Interviewer: The target is a tetratricopeptide SHNi-TPR domain-containing protein from Pseudoalteromonas.

Target sequence: MALIEQPESSIDTPLEYALAPWQYAIKTGNHAFQHGQFDSARDKYQSALNLAGHLLERFVKSEASDEQLTAIEHCCPALVVAAHNLADCFLALSKPERACQQLIEVHTAILHLVENASIEIVEIACHHLHKTRQELINFASCHPHLPELIEQVNMAMEGGFNRPHIVH

Starting binder: MTEEERDIARLEALIERVRRGDRSARSEFIQFLRQPRRQELLERLVRDNPALFDRVLDVIFEAEQ

Predicted structure:
Amino acid sequence: MALIEQPESSIDTPLEYALAPWQYAIKTGNHAFQHGQFDSARDKYQSALNLAGHLLERFVKSEASDEQLTAIEHCCPALVVAAHNLADCFLALSKPERACQQLIEVHTAILHLVENASIEIVEIACHHLHKTRQELINFASCHPHLPELIEQVNMAMEGGFNRPHIVH
Amino acid sequence: MTEEERDIARLEALIERVRRGDRSARSEFIQFLRQPRRQELLERLVRDNPALFDRVLDVIFEAEQ
């Protein structure tokens, strides 16, 4: 049996080389999740989240360019996917507090870009706010028995201008 | 010396050769990155040695110049 990926055709641009470990982490995490290996899946999704966060931070701080914007167009969804998959793992591990934290953190990270970045980056980040907001709504709907977490979700969704700076 | 330590040493040597303009080093660097087990190494670098990971990114993106 030969599981070969066409190396040339799968990695053609610098950005594709940079994201290859993310793709590998997501693929192996998904495989683990599908087989009920939630600790292993969690570790892989955490790695993907760390990678996407590192790349996003690097490109947000770089000089404005079409290359920067293209990278951010890929890194924003990569961050959101990894965070949402990690939250799914925490739910499978019966750790809804950890899941809620991840959903809030990624929503807050996208909001931070909307509030603080250039208009071109803001347009990219705004595209993903619907997804991070919807996932918070879904969490609250599925966990009516956890009122403190629902309150945290509601505060996170009310936006940055009045967001409480009080941490627990 | 562990296999990971050997891989890191080779990666660092390749990065330095590329910085010096060794064209064969760039081809070796790309072949290194295409190997599937290198993806797990890069995952760990982001966590454990982000400075080295940034050096990898520097080489990756230098090809656009």

Designer: Every structure and binding effect here is a computational prediction, with no experimental measurement behind it.

Interviewer: Take valine 46 to threonine with leucine 57 to tyrosine in the binder. Worth it?

Designer: Probably not; predicted binding falls sharply. Val46, on binder helix 3, rests against the target's Asn50 and Leu51, while the more polar threonine only grazes the surface. On helix 4, Leu57 lies against target Leu55 and Arg58. Tyrosine leaves Arg58, reaches Leu51 and hydrogen-bonds to the backbone of Ala18. That bond may not repay the disturbed packing, though either mutation could be responsible. The starting design remains the incumbent.

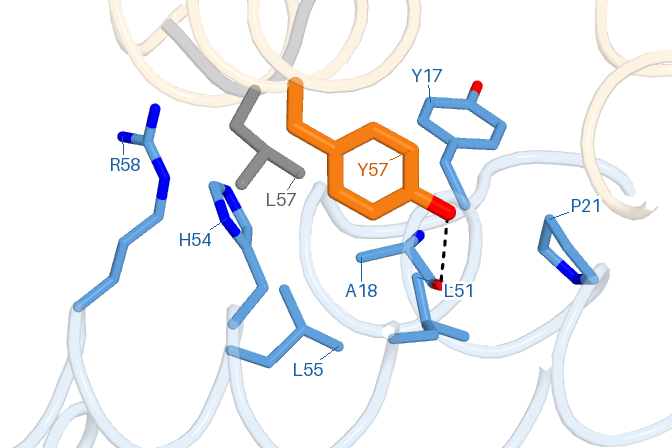
Leucine 57 to tyrosine near target Ala18, Leu55 and Arg58, with the old side chain gray, the new one orange and target residues blue. These views use one predicted model apiece and draw its polar contacts as dashes; the description keeps to bonds found in a majority of the models.

Interviewer: Is binding enhanced by aspartate 58 to glutamine plus phenylalanine 61 to tyrosine?

Designer: No, it is predicted to diminish. Both sit on binder helix 4. Neutral glutamine gives up the salt bridge to target Arg58. Phe61 nestles among the target's Pro14, Leu15, Ala18 and Phe59, whereas tyrosine loses Leu15 and Ala18 and meets Glu67. Its hydroxyl may suit that greasy patch poorly, but the two effects can't be separated.

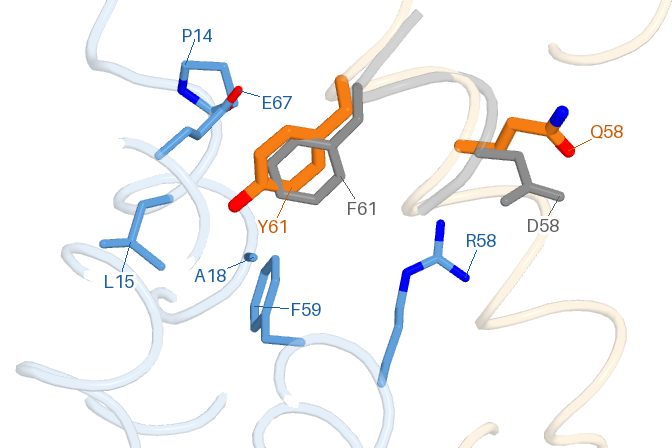
Phenylalanine 61 to tyrosine and aspartate 58 to glutamine, with target Pro14, Leu15, Arg58 and Phe59.

Interviewer: Does arginine 34 to threonine with leucine 57 to tryptophan make a stronger or weaker binder than the incumbent?

Designer: Much weaker, by prediction, with no reliable bound arrangement to inspect. Arg34, on binder helix 2, only brushes the target in the starting design, while Leu57 is well seated. Both variants with a large ring at 57 fare badly, which suggests crowding, although each carries a second mutation.

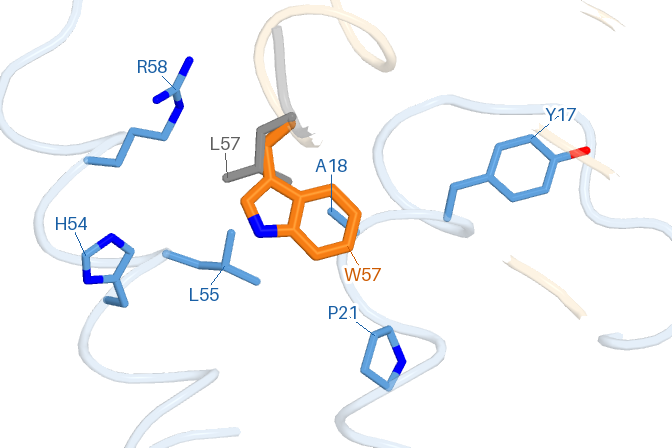
Leucine 57 to tryptophan, with target Ala18, Leu55 and Arg58.

Interviewer: What about aspartate 54 to methionine? Is it worth making?

Designer: Probably not; binding is expected to fall. From binder helix 4, Asp54 hydrogen-bonds to the target's His54 and forms a salt bridge with its Arg58. Methionine merely leans on the histidine, and binder Leu57 also loses touch with Arg58. I infer that nonpolar contact is a poor substitute for a polar partner here.

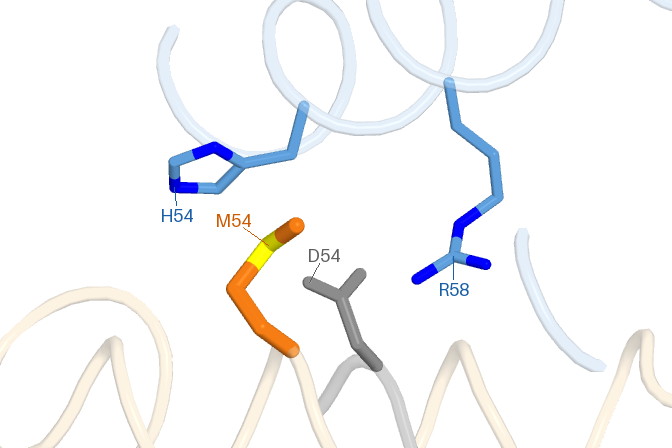
Aspartate 54 to methionine beside target His54 and Arg58.

Interviewer: Do glutamate 40 to tryptophan and glutamate 43 to aspartate together enhance binding?

Designer: No, predicted binding is greatly diminished, and the complex can't be placed with confidence. Both glutamates, on binder helix 3, pair with target Lys44, and Glu40 also packs against and hydrogen-bonds to target Tyr24. Tryptophan replaces a charge with bulk, and aspartate has less reach. Either might unseat the helix.

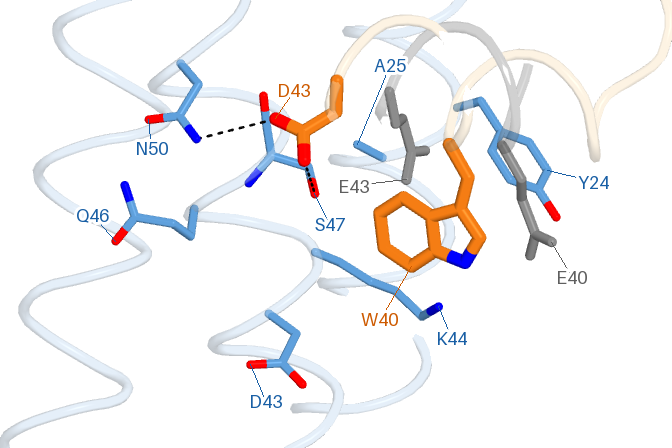
Glutamate 40 to tryptophan and glutamate 43 to aspartate, with target Tyr24, Lys44 and Ser47.

Interviewer: Is the glutamine 39 to valine variant stronger or weaker?

Designer: Weaker, in the prediction. At this spot on binder helix 3, both side chains touch the target's Ala20, Pro21 and Tyr24, so the contacts don't explain it. Valine's branching near the backbone is generally unfavorable in helices, which might contribute.

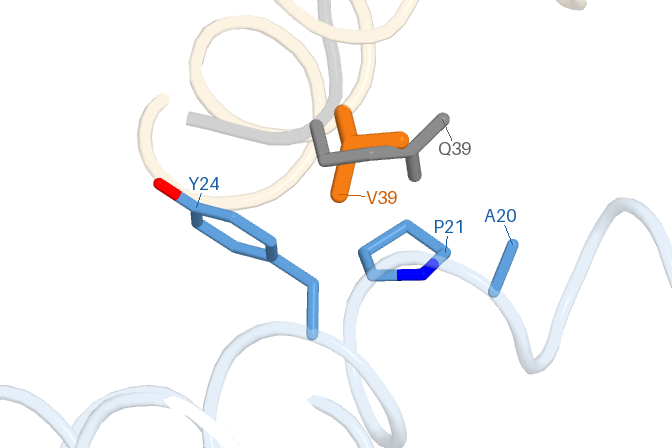
Glutamine 39 to valine, with target Ala20, Pro21 and Tyr24.

Interviewer: Would glutamate 43 to glutamine be worthwhile?

Designer: Probably, yes. A gain in binding is predicted. Binder Glu43 touches target Ala25 and Ser47 and forms a salt bridge with Lys44. Glutamine gives up the bridge but keeps the other two, adds packing on Pro21 and Leu51, and hydrogen-bonds to the Pro21 backbone. A neutral side chain presumably settles more easily into this largely nonpolar hollow. This variant becomes the incumbent.

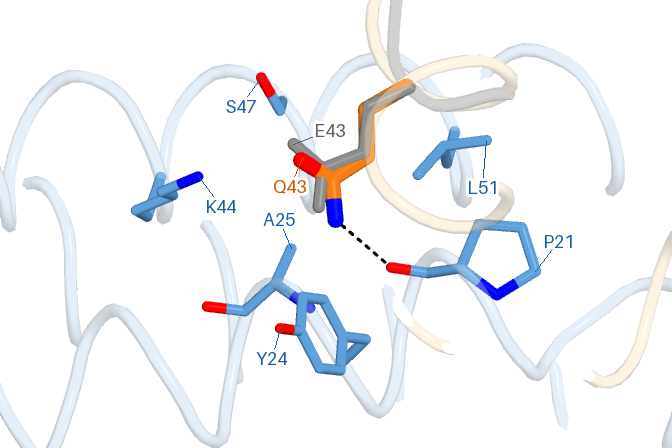
Glutamate 43 to glutamine among target Pro21, Ala25, Lys44, Ser47 and Leu51.

Interviewer: Is binding enhanced by glutamine 43 to leucine together with glutamate 64 to methionine?

Designer: Yes, the prediction says enhanced. Leucine can't make the backbone hydrogen bond, but it keeps all of glutamine's packing partners and adds target Tyr24. In the binder's terminal loop, Glu64 lies on target Pro14, while methionine lies on Tyr17. Both mutations put hydrophobic side chains against nonpolar surface, a plausible source of the gain, though I can't divide the credit. Both go into the new incumbent.

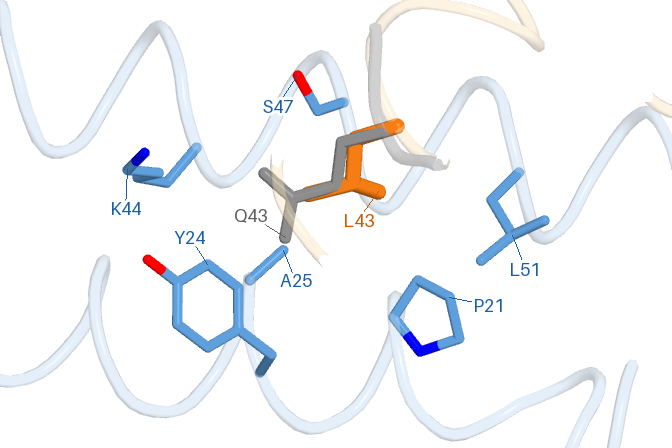
Glutamine 43 to leucine, with target Pro21, Tyr24, Ala25, Ser47 and Leu51.

Interviewer: Against that incumbent, is valine 46 to phenylalanine stronger or weaker?

Designer: Neither; it is predicted to be about on par. The ring meets the same target residues as valine: Asn50, Leu51 and His54. Meanwhile binder Leu43 loses target Leu51, binder Phe53 loses target His54, and binder Asp54 loses its salt bridge. The extra bulk seems to fit at its neighbors' expense, so valine stays.

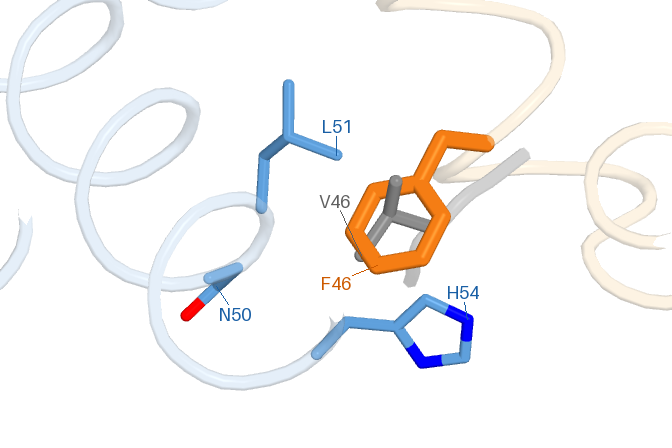
Valine 46 to phenylalanine against target Asn50, Leu51 and His54.

Interviewer: Is there anything to gain from alanine 63 to leucine?

Designer: Not for binding; no change is expected. This position on binder helix 4 makes no lasting contact with the target as either residue, so the added hydrophobic surface has no apparent partner. Alanine is kept.

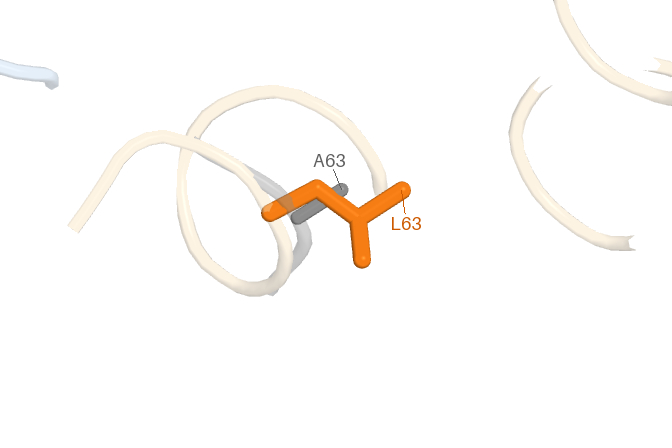
Alanine 63 to leucine, with no target residue close enough to draw.

Interviewer: Does proline 50 to isoleucine enhance binding?

Designer: No, predicted binding is essentially unaltered. Pro50, on binder helix 4, just grazes the target's His54. Isoleucine packs against it properly, but binder Val46 loses that same histidine, and binder Arg34 loses a salt bridge it makes to target Asp12 in the incumbent. It looks like an even trade, and proline stays.

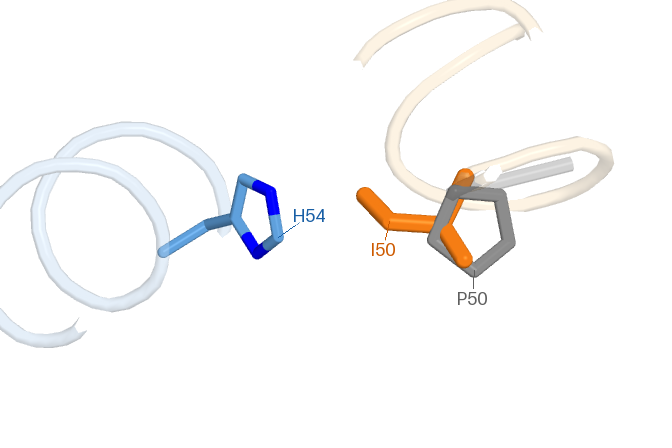
Proline 50 to isoleucine beside target His54.

Interviewer: Stronger or weaker with isoleucine 30 to leucine and valine 46 to phenylalanine?

Designer: Neither, as modelled. On binder helix 2, leucine covers target Tyr17 as isoleucine does. Phe46 again keeps valine's partners while Leu43 and Phe53 each lose a contact. Binder Met64 picks up target Thr13 and Pro14, but Arg34 loses its hydrogen bond to Tyr17. The shifts appear to balance, and the incumbent stands.

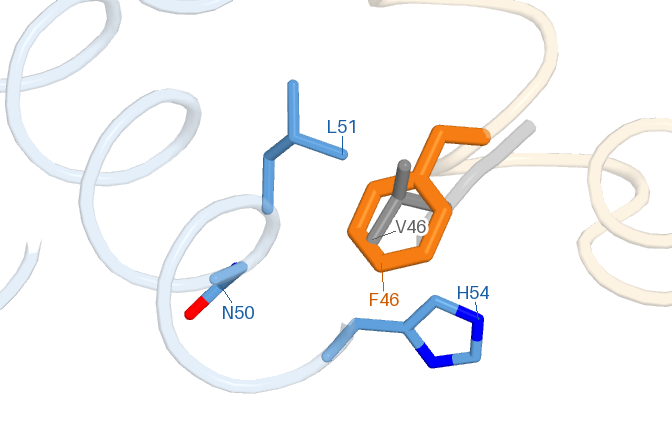
Valine 46 to phenylalanine, one of this variant's mutations, with target Asn50, Leu51 and His54.

Interviewer: Consider aspartate 54 to asparagine. Worth it?

Designer: Not for binding, which is expected to stay about the same. Asparagine keeps the hydrogen bond to target His54 but loses the salt bridge to Arg58, and binder Arg34's bridge to target Asp12 goes too. Set beside the earlier methionine, this suggests that a small hydrogen-bonding side chain matters more here than the charge. Aspartate remains.

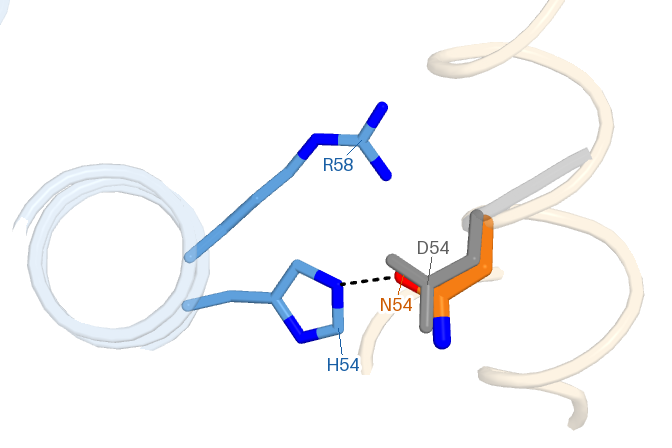
Aspartate 54 to asparagine, with target His54 and Arg58.

Interviewer: Is binding enhanced by isoleucine 30 to leucine plus glutamine 65 to lysine?

Designer: No, it is computed to be much the same. Leucine again preserves the contact with target Tyr17. Gln65, the binder's last residue, only skims target Pro14 and Glu67, and lysine forms no steady contact despite that nearby negative charge. Perhaps the chain end is too mobile. Neither mutation is kept.

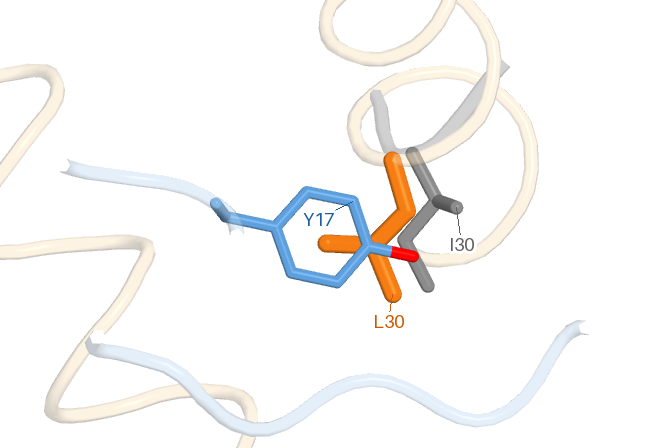
Isoleucine 30 to leucine against target Tyr17.

Interviewer: Is the leucine 33 to alanine variant stronger or weaker than the incumbent?

Designer: It is predicted to be weaker. Leu33, on binder helix 2, packs against target Tyr17, and alanine is too short to reach. Leucine probably helps cover the aromatic ring, and it may also support the binder's own helix packing.

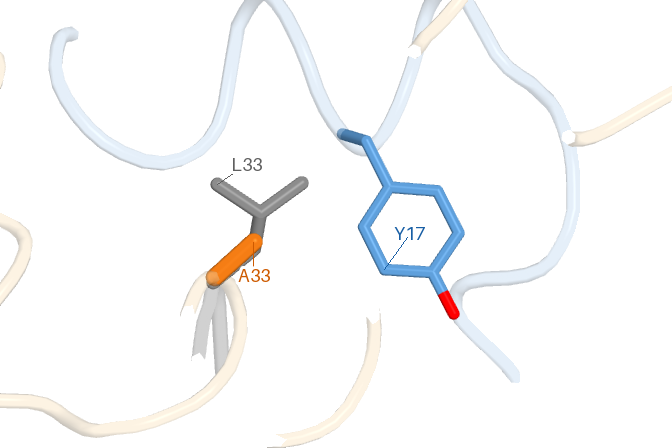
Leucine 33 to alanine near target Tyr17.

Interviewer: And valine 18 to isoleucine combined with leucine 33 to alanine? Worth trying?

Designer: Probably not; predicted binding falls again. Position 18, on binder helix 1, has no steady target contact as valine or isoleucine, and Ala33 again misses target Tyr17. Since the alanine alone is also a setback, it is the likely cause, with no evident rescue from isoleucine.

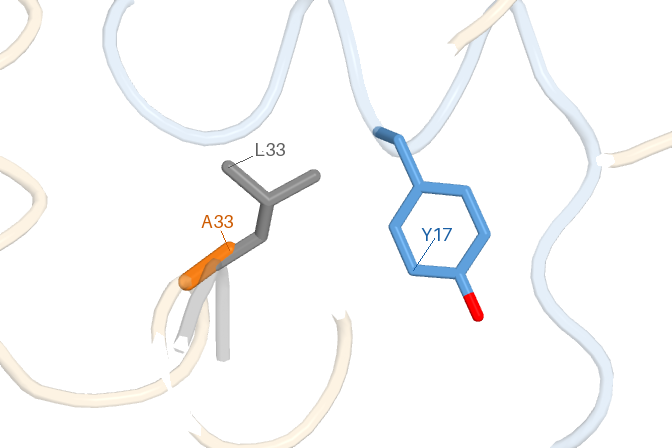
Leucine 33 to alanine, one of this variant's mutations, with target Tyr17.

Interviewer: Does arginine 34 to leucine enhance binding?

Designer: No, the prediction is essentially unaltered. In the incumbent, binder Arg34 bridges to target Asp12 and both hydrogen-bonds to and packs on Tyr17. Leucine trades the polar interactions for packing on target Ile11 and Tyr17, while binder Leu33 slips off the tyrosine. Either chemistry seems acceptable, so arginine stays.

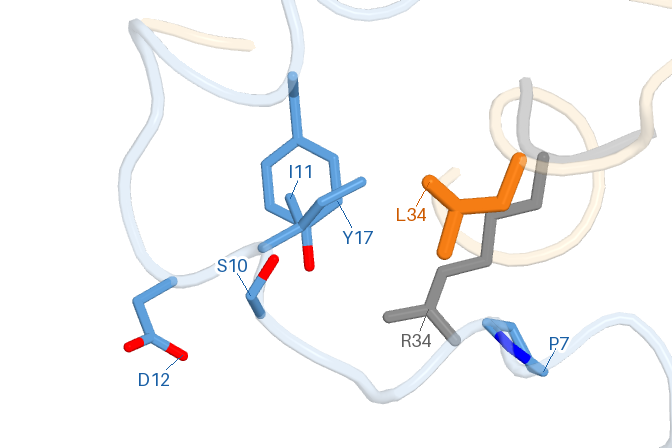
Arginine 34 to leucine, with target Ile11, Asp12 and Tyr17.

Interviewer: Does aspartate 54 to tyrosine with isoleucine 60 to phenylalanine come out stronger or weaker?

Designer: Far weaker, by prediction. Tyrosine still hydrogen-bonds to target His54 and packs on it, but has no salt bridge to Arg58. Phe60, on binder helix 4, keeps isoleucine's partners, target Pro14 and Tyr17. Elsewhere, binder Leu43 loses target Leu51 and binder Leu57 loses Arg58. Since asparagine does without the bridge, I suspect the bulk of one or both rings disturbs how the helix sits.

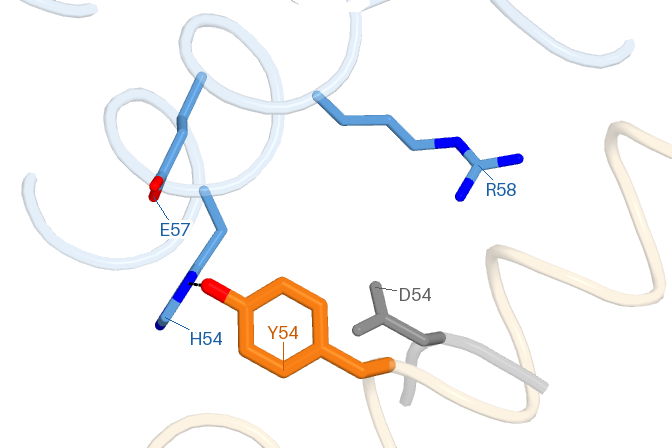
Aspartate 54 to tyrosine, with target His54, Glu57 and Arg58.

Interviewer: Would leucine 43 to methionine with proline 50 to leucine be worth it?

Designer: Probably not; binding is predicted to fall. Methionine keeps target Tyr24, Ala25 and Ser47 but lets go of Pro21 and Leu51. Binder Leu50 takes over target His54 from Val46, much as isoleucine does without penalty. That points toward a poorer fit at 43, though methionine isn't tested alone.

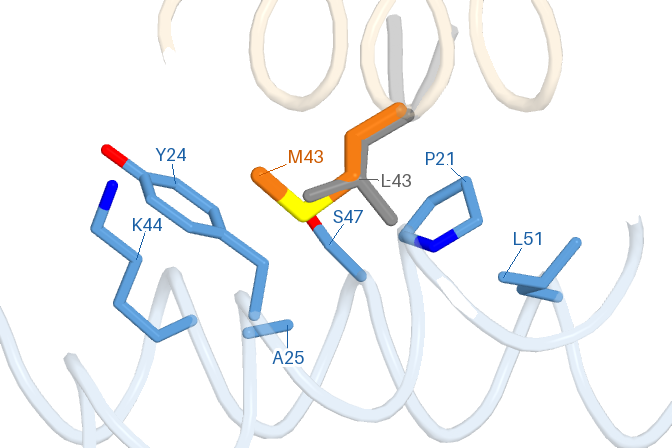
Leucine 43 to methionine among target Pro21, Tyr24, Ala25, Ser47 and Leu51.

Interviewer: Which design comes out best overall?

Designer: The one that differs from the start by glutamate 43 to leucine and glutamate 64 to methionine. Its predicted binding is far better, and its interface is modelled with confidence.

Final binder: MTEEERDIARLEALIERVRRGDRSARSEFIQFLRQPRRQELLLRLVRDNPALFDRVLDVIFEAMQ

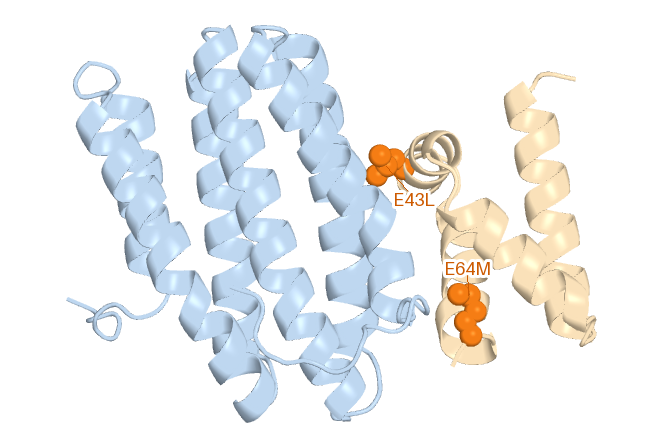
The whole final complex, with the target pale blue, the binder pale orange and the side chains that differ from the start as orange spheres.

Interviewer: So what does this target want from a binder?

Designer: The predictions favor well-fitted hydrophobic side chains on binder helices 2, 3 and 4, with polar partners alongside. Position 43 does best with leucine, in the hollow formed by target Pro21, Tyr24, Ala25, Ser47 and Leu51. Target Tyr17 is covered by the binder's Leu33, isoleucine or leucine at 30, Ile60 and Met64. Binder Val46 and Phe53 lie over target Leu51 and His54, Leu57 over Leu55, and Phe61 over the patch around Leu15 and Phe59.

On the polar side, the predictions favor keeping binder Gln39 near target Tyr24, Glu40 paired with Lys44, Asp58 paired with Arg58, and aspartate or asparagine at 54 to hydrogen-bond with the target's histidine. The evidence for 40, 57, 58, 60, 61 and 64 comes only from paired mutations.

They argue against a negative charge at 43, alanine at 33, valine at 39 and methionine at 54, and more tentatively against large rings at 40, 54, 57 and 60. Added hydrophobic bulk alone at 46, 50 or 63 brings no predicted gain.